# Substitutions in a minibinder against a VOC domain-containing protein

The target was a VOC domain-containing protein from Cyanophyceae.

Target sequence: MNNPPDSPFNYTEAFIALGTSNFDRSVQFYRQLLQQEPNPYLADVYAEFRLINLKLGLFCPKESHRDEFSDSRGSGMSICFEVESLEKALEHWSEIGYGARGEISQASHGPEIYIYDPDGNRLIFHQSTAKTNPFR

Starting minibinder sequence: NSIEEAKARIREMFSDSDLEEALERLMAWLNEAAREIEEAGISEEERRRRRERLAERALRTARRILYIQN

Here is the predicted structure of the unmutated complex.
Amino acid sequence: MNNPPDSPFNYTEAFIALGTSNFDRSVQFYRQLLQQEPNPYLADVYAEFRLINLKLGLFCPKESHRDEFSDSRGSGMSICFEVESLEKALEHWSEIGYGARGEISQASHGPEIYIYDPDGNRLIFHQSTAKTNPFR
Amino acid sequence: NSIEEAKARIREMFSDSDLEEALERLMAWLNEAAREIEEAGISEEERRRRRERLAERALRTARRILYIQN
Repeated sequence: MNNPPDSPFNYTEAFIALGTSNFDRSVQFYRQLLQQEPNPYLADVYAEFRLINLKLGLFCPKESHRDEFSDSRGSGMSICFEVESLEKALEHWSEIGYGARGEISQASHGPEIYIYDPDGNRLIFHQSTAKTNPFR
Repeated sequence: NSIEEAKARIREMFSDSDLEEALERLMAWLNEAAREIEEAGISEEERRRRRERLAERALRTARRILYIQN
């Protein structure tokens, strides 16, 4: 575990909080994607998943704030996953039935695929050229 | 007992909020997790450690709900 960097405001944790108007569908998406049950899981309120170095929290916004979270497609944020085998990731997505809006692109450092969650948040899956690459 | 202390603290944290449904869902989750600890086939020392970790997680979750939802 790395020590946090020096910072002018001294924080103890950073995590991702996604407001979603599709709470049940978003929880199911990440449950199947990560093969992980959320913990805690508070129906229609909050669900937390553990990534390797980061927590991912899904929350249901208050009605007064719902419009702020209704469309993430233009947000500019992505969750990026470095994977050992993009081929295995593709097989997984096919098995769980989520239609991928991804495209495979060749880059100087390996292929990548984009997947969008139910709110349009972008997930990028990338495989390094330093290891085996099924698209080479 | 650390679970009961956490419940009391959480109820106080939510006392001025309009998040009654969130509080009820959090308490339901906490009660079920605590029940699983009491029913597990583990030593009393391990049971105590798990109660402490659960209490800490419950308090952290309560704080996150309060500031994320506001």

All structures and outcomes described here were predicted by a structural model and have not been verified by experiment.

## Helix 2 and the C-terminal end of helix 3

The first variant carried the substitution R25K in binder helix 2, where the arginine lay against target A43 and V45. It ranked about the same as the starting design, which remained the parent, the design on which further substitutions were made. The lysine hydrogen-bonded to the backbone of target A43, perhaps offsetting the lost packing, and binder Y67 lost contact with target F15.

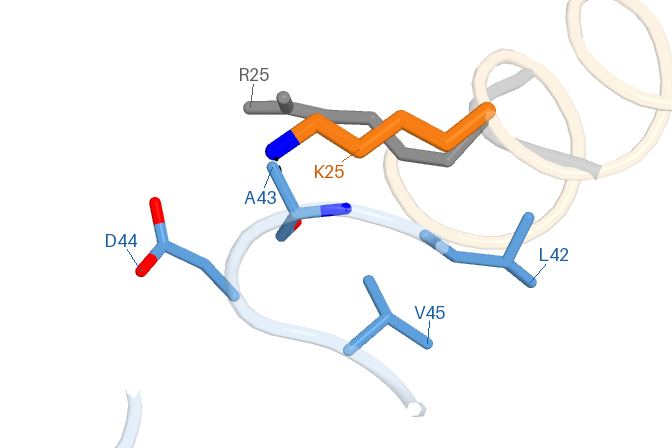
R25K beside target L42, A43, D44 and V45, with the old side chain in gray, the new one in orange and target residues in blue. The close-ups each come from a single predicted structure, whose polar contacts are dashed; a bond that most other predictions lack is treated as absent in the text.

Q69N shortened a helix 3 glutamine that hydrogen-bonded to the backbone of target C60. Predicted affinity was essentially unchanged. The asparagine kept that bond, packed against target F59, P61 and K62, and hydrogen-bonded to K62, while binder N70 lost its own bond to that lysine. The added contacts thus brought no net benefit.

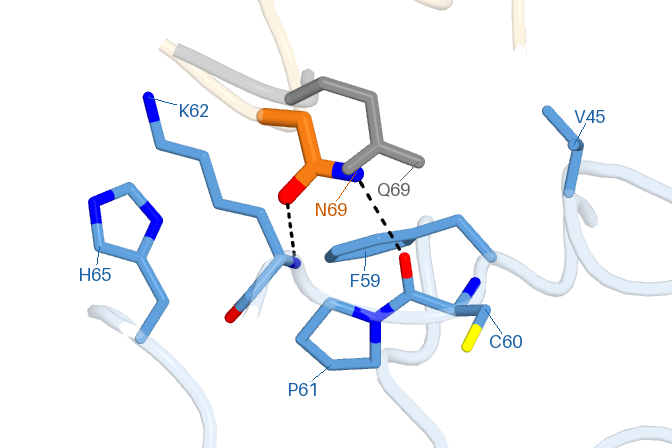
Q69N with target F59, C60, P61 and K62.

The neighbouring substitution I68L replaced an isoleucine that rested on target F15 and F59. Predicted affinity increased, and this variant became the parent. The leucine retained target F59 but exchanged F15 for A17 and Y46. Because leucine branches farther from the backbone, it probably fitted this largely aromatic surface better, enough to outweigh the lost contacts of binder R25 with target V45 and binder N70 with target K62.

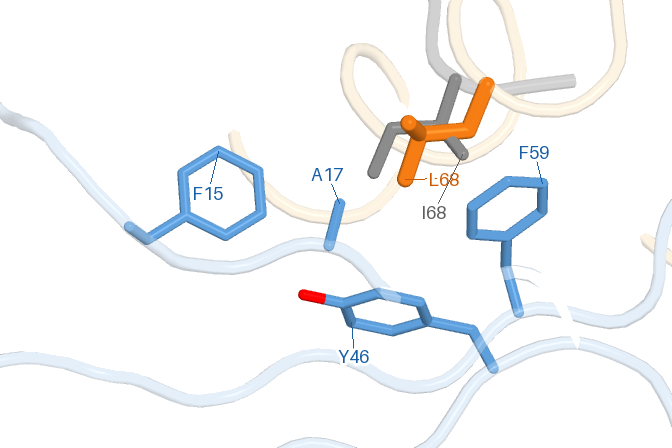
I68L among target F15, A17, Y46 and F59.

## Polar contacts along helix 3

R64D reversed the charge of a residue that formed salt bridges with target E13 and E48 and lay against F15. The variant ranked level with the parent and was not retained. The aspartate sat near the like charge of target E48 but paired with K55, while binder R63 took over the bridge to target E13. This rearrangement may have compensated for the missing arginine.

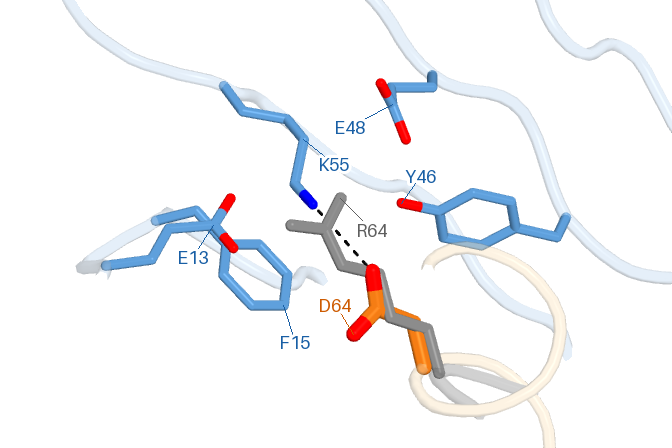
R64D with target E13, F15, E48 and K55.

Earlier in the helix, R57Q removed the charge from a side chain that hydrogen-bonded to target N39. The result was a better predicted binder, and the substitution was carried forward. Glutamine preserved the bond. Elsewhere, binder R25 regained target V45, whereas binder W29 and T61 lost their contacts with target N39 and Y46, respectively. A neutral amide may suit this site, but the contacts did not clearly explain the gain.

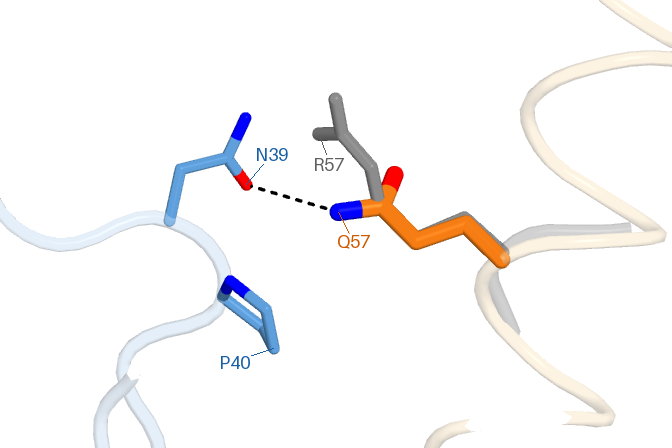
R57Q next to target N39 and P40.

Q69M put a nonpolar side chain in place of the glutamine, which in this parent hydrogen-bonded to the backbones of target V45 and C60. The ranking hardly moved, and the parent was kept. Methionine packed against target V45, apparently an even trade of polar for hydrophobic contact.

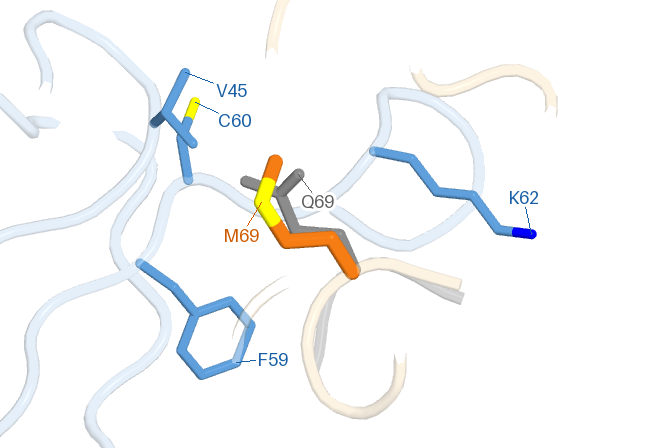
Q69M with target V45, F59, C60 and K62.

R64N substituted a small neutral residue for the arginine that engaged target E13, E48 and F15. Predicted affinity stayed about the same. The asparagine still touched target F15 and hydrogen-bonded to Y46, against which binder T61 and I65 also settled. Binder R63 again bridged to target E13, possibly cushioning the loss of charge.

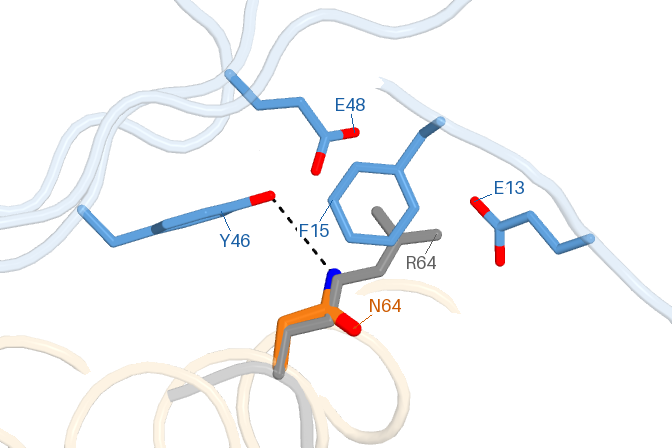
R64N with target E13, F15, Y46 and E48.

## The binder periphery and the face of helix 2

The next variant combined S2V and E12R in helix 1, D16G in the following loop and E38Q in helix 2. None of the original residues had a stable contact with the target. The combination ranked alongside the parent and was set aside. The new residues did not engage the target either, which probably accounted for the lack of effect.

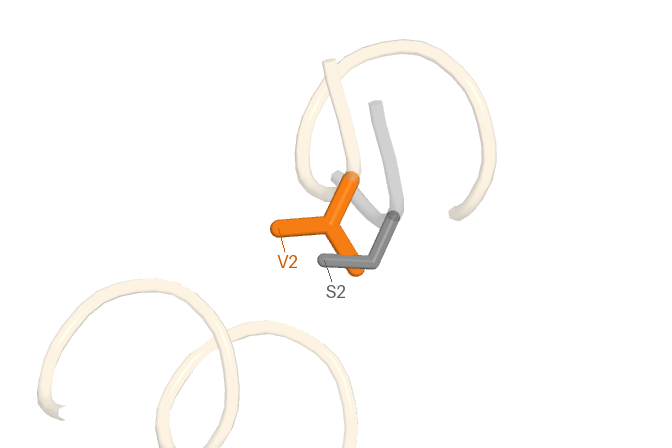
S2V, with no target residue close enough to be drawn.

W29M replaced the helix 2 tryptophan that covered target P40 and L42. Predicted affinity decreased sharply. Methionine reached only L42, suggesting that a narrow, flexible side chain could not stand in for the broad indole ring on this stretch of target strand.

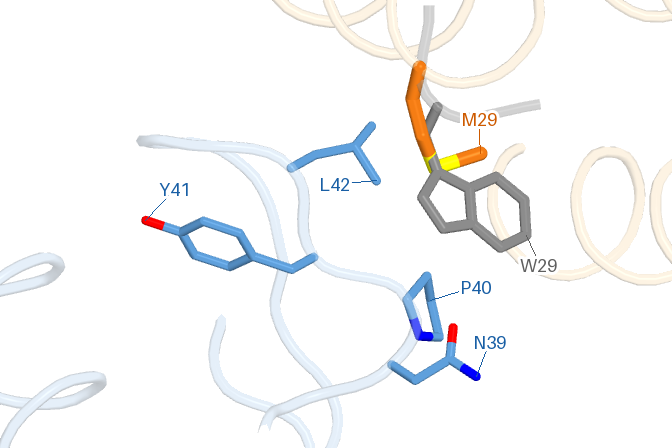
W29M against target N39, P40, Y41 and L42.

E21L and E24R in helix 2 were then introduced together with R53E and Q69M in helix 3. Of the original residues, only Q69 consistently contacted the target, through the backbones of V45 and C60. This variant ranked higher and became the parent. Binder L21 packed against target V45, M69 against target V45 and F59, and binder T61 and I65 gained contact with target Y46. Binder R24 and E53 made no lasting contact. A wider hydrophobic patch around target V45 was a plausible cause, but no single substitution could be credited, and Q69M alone had been neutral.

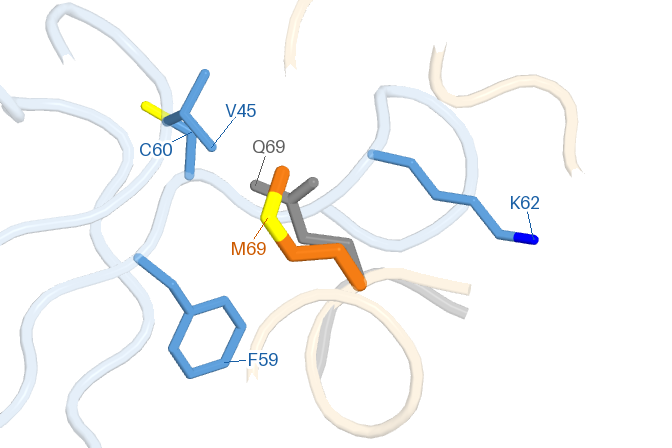
Q69M beside target V45, F59, C60 and K62.

L26F enlarged a helix 2 leucine that sat against target L42. It gave a poorer predicted binder and was discarded. The phenylalanine still met target L42, but binder L21 lost target V45, so the bulkier ring may have disturbed the seating of the helix.

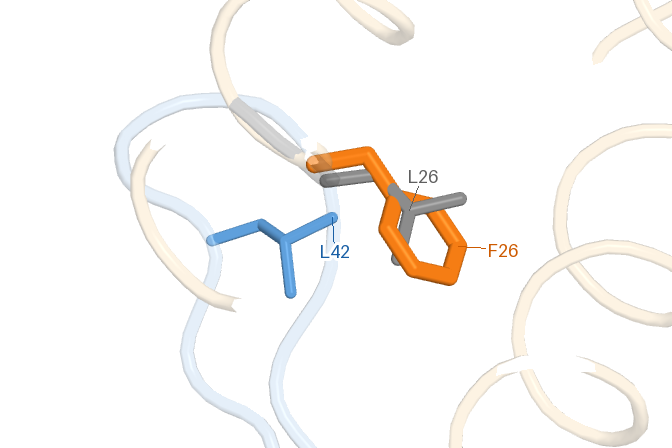
L26F against target L42.

## Contacts around target P40 and F59

Another variant combined W29Y, L68I, M69F and N70Y. In the parent, W29 lay on target P40 and L42, L68 on target A17, Y46 and F59, and M69 on target V45 and F59, while the terminal N70 only grazed target K62 and H65. The variant ranked far worse.

Binder Y29 kept the tryptophan's partners and hydrogen-bonded to target N39, binder F69 extended its contacts to target C60 and K62, and binder Y70 merely brushed target H65. Binder R25 also gained a salt bridge to target D44. However, binder I68 returned to target F15 and F59, and neither it nor I65 contacted target Y46. Reversing the earlier gain at position 68 and shrinking the ring at position 29 may both have contributed, although their effects could not be separated.

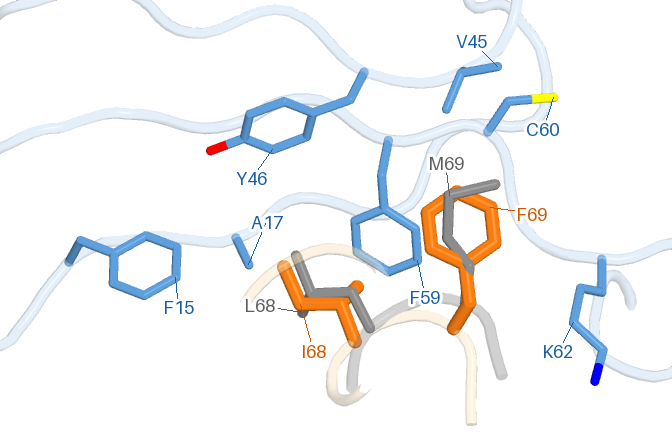
M69F and L68I with target F15, A17, V45, Y46, F59, C60 and K62.

W29M was next tested alone in the current parent, where the tryptophan still spanned target P40 and L42. The variant ranked lower. This time methionine touched both residues, while binder T61 lost target Y46. The decline in both backgrounds suggested that the size and flatness of the ring mattered beyond simply reaching the same partners.

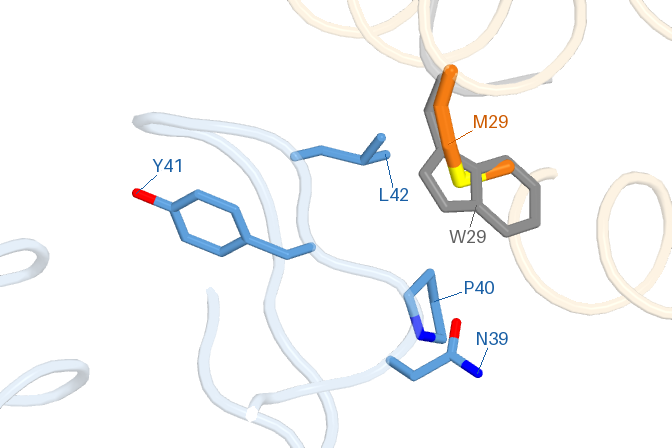
W29M with target N39, P40, Y41 and L42.

## The N-terminal region and the face of helix 3

S2V alone altered a helix 1 serine with no stable target contact. Predicted affinity did not change appreciably, consistent with the valine also lying outside the interface.

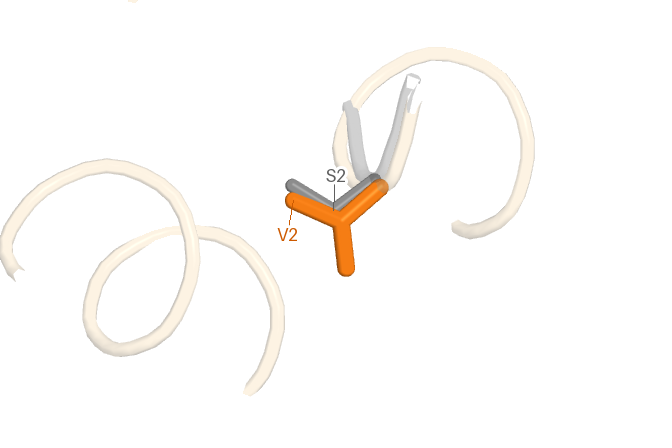
S2V, with no target residue near enough to show.

R64N was also repeated in this parent, whose arginine bridged to target E13 and E48, lay on F15 and approached the like charge of K55. The two designs ranked about equally. Asparagine kept only the F15 contact, and binder R63 once more paired with target E13. Together with relief from repulsion by target K55, this may have balanced the lost bridges.

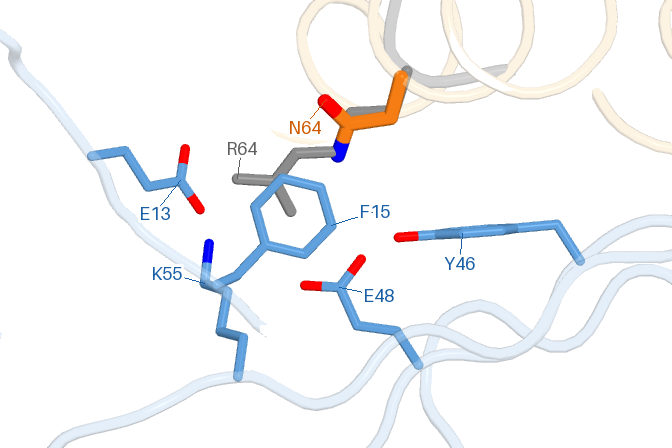
R64N among target E13, F15, E48 and K55.

D16G removed the side chain of a loop aspartate that did not consistently touch the target. The variant was neither a better nor a poorer predicted binder. Glycine formed no stable contact, and the loop appeared to tolerate any added flexibility.

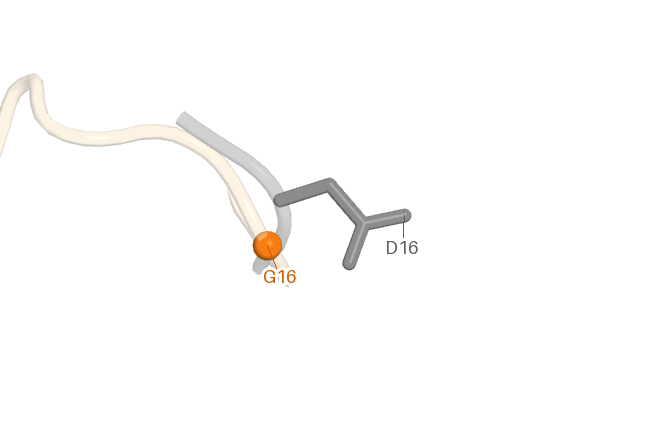
D16G, with no target residue within drawing range.

Y67I replaced a helix 3 tyrosine that leaned on target F15. Predicted affinity remained similar, and the parent was kept. The isoleucine made no persistent target contact, which implied that the aromatic pairing had contributed little.

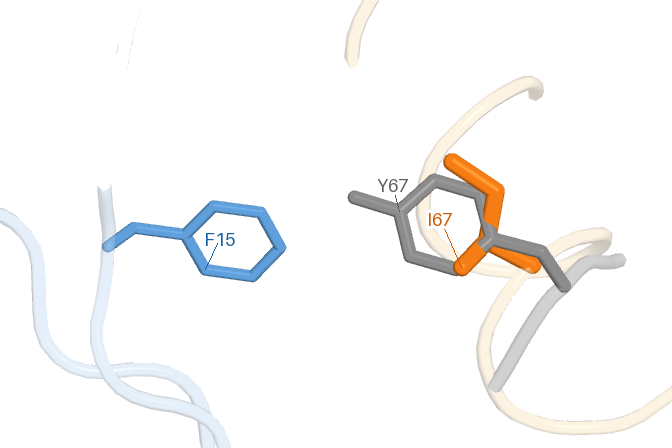
Y67I near target F15.

T61F introduced a large ring in helix 3, where threonine nestled against target P40 and Y46. Predicted affinity decreased. Phenylalanine retained only P40, and although binder R60 gained a salt bridge to target E48, binder Q57 lost its bond to target N39 and binder R25 its packing against target A43. The ring was probably too large for the space and displaced nearby contacts.

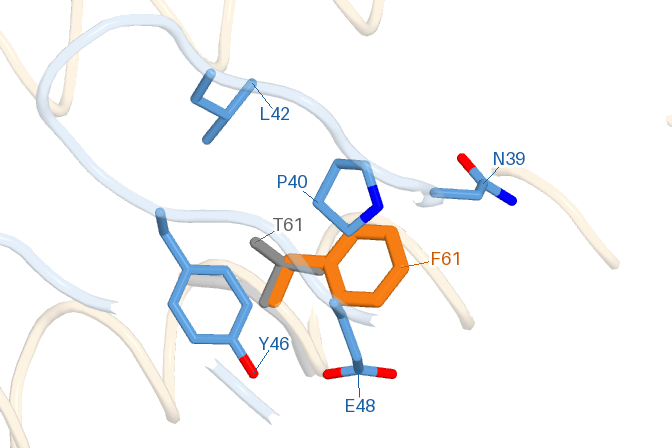
T61F among target N39, P40, L42, Y46 and E48.

E12R reversed the charge of a helix 1 glutamate that had no regular partner on the target. The ranking held steady, and the parent stood. The arginine found no partner either, the likely reason that its charge made little difference.

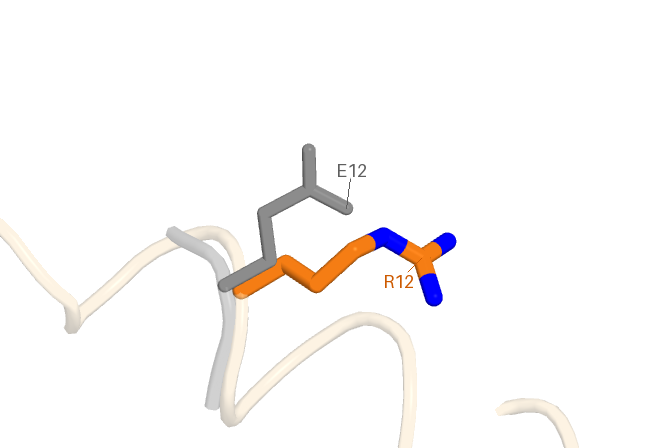
E12R, with no target residue close enough to appear.

## The interface as a whole

The best design carried E21L, E24R, R53E, R57Q, I68L and Q69M. It ranked far better than the starting design, and its interface was predicted with confidence.

Final sequence: NSIEEAKARIREMFSDSDLELALRRLMAWLNEAAREIEEAGISEEERRRRREELAEQALRTARRILYLMN

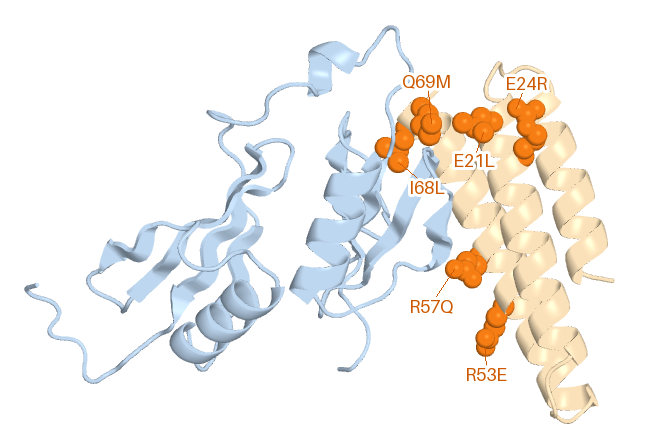
The final complex, with the target in pale blue, the binder in pale orange and side chains that differ from the start as orange spheres.

The predictions favored a binder whose helices 2 and 3 covered the target's strand residues P40, L42, V45, Y46 and F59 with closely fitting, mostly nonpolar side chains. On the binder, this meant a broad tryptophan at position 29, leucine at 26, a compact threonine at 61 and leucine in preference to isoleucine at 68. Glutamine was favored over arginine at 57 as the partner of target N39. Binder L21 and M69 joined A22, R25 and I65 around target V45, although their benefit was seen only within a combined substitution.

Binder positions 25, 64, 67 and 69 tolerated the single substitutions tested, even when salt bridges or hydrogen bonds were lost, and changes at 2, 12, 16 and 38 offered no advantage. The predictions argued against replacing the tryptophan with a smaller residue, placing phenylalanine at 26 or 61, and assuming that extra contacts would raise predicted affinity. Above all, they favored side chains matched in size and shape to the target's hydrophobic surface.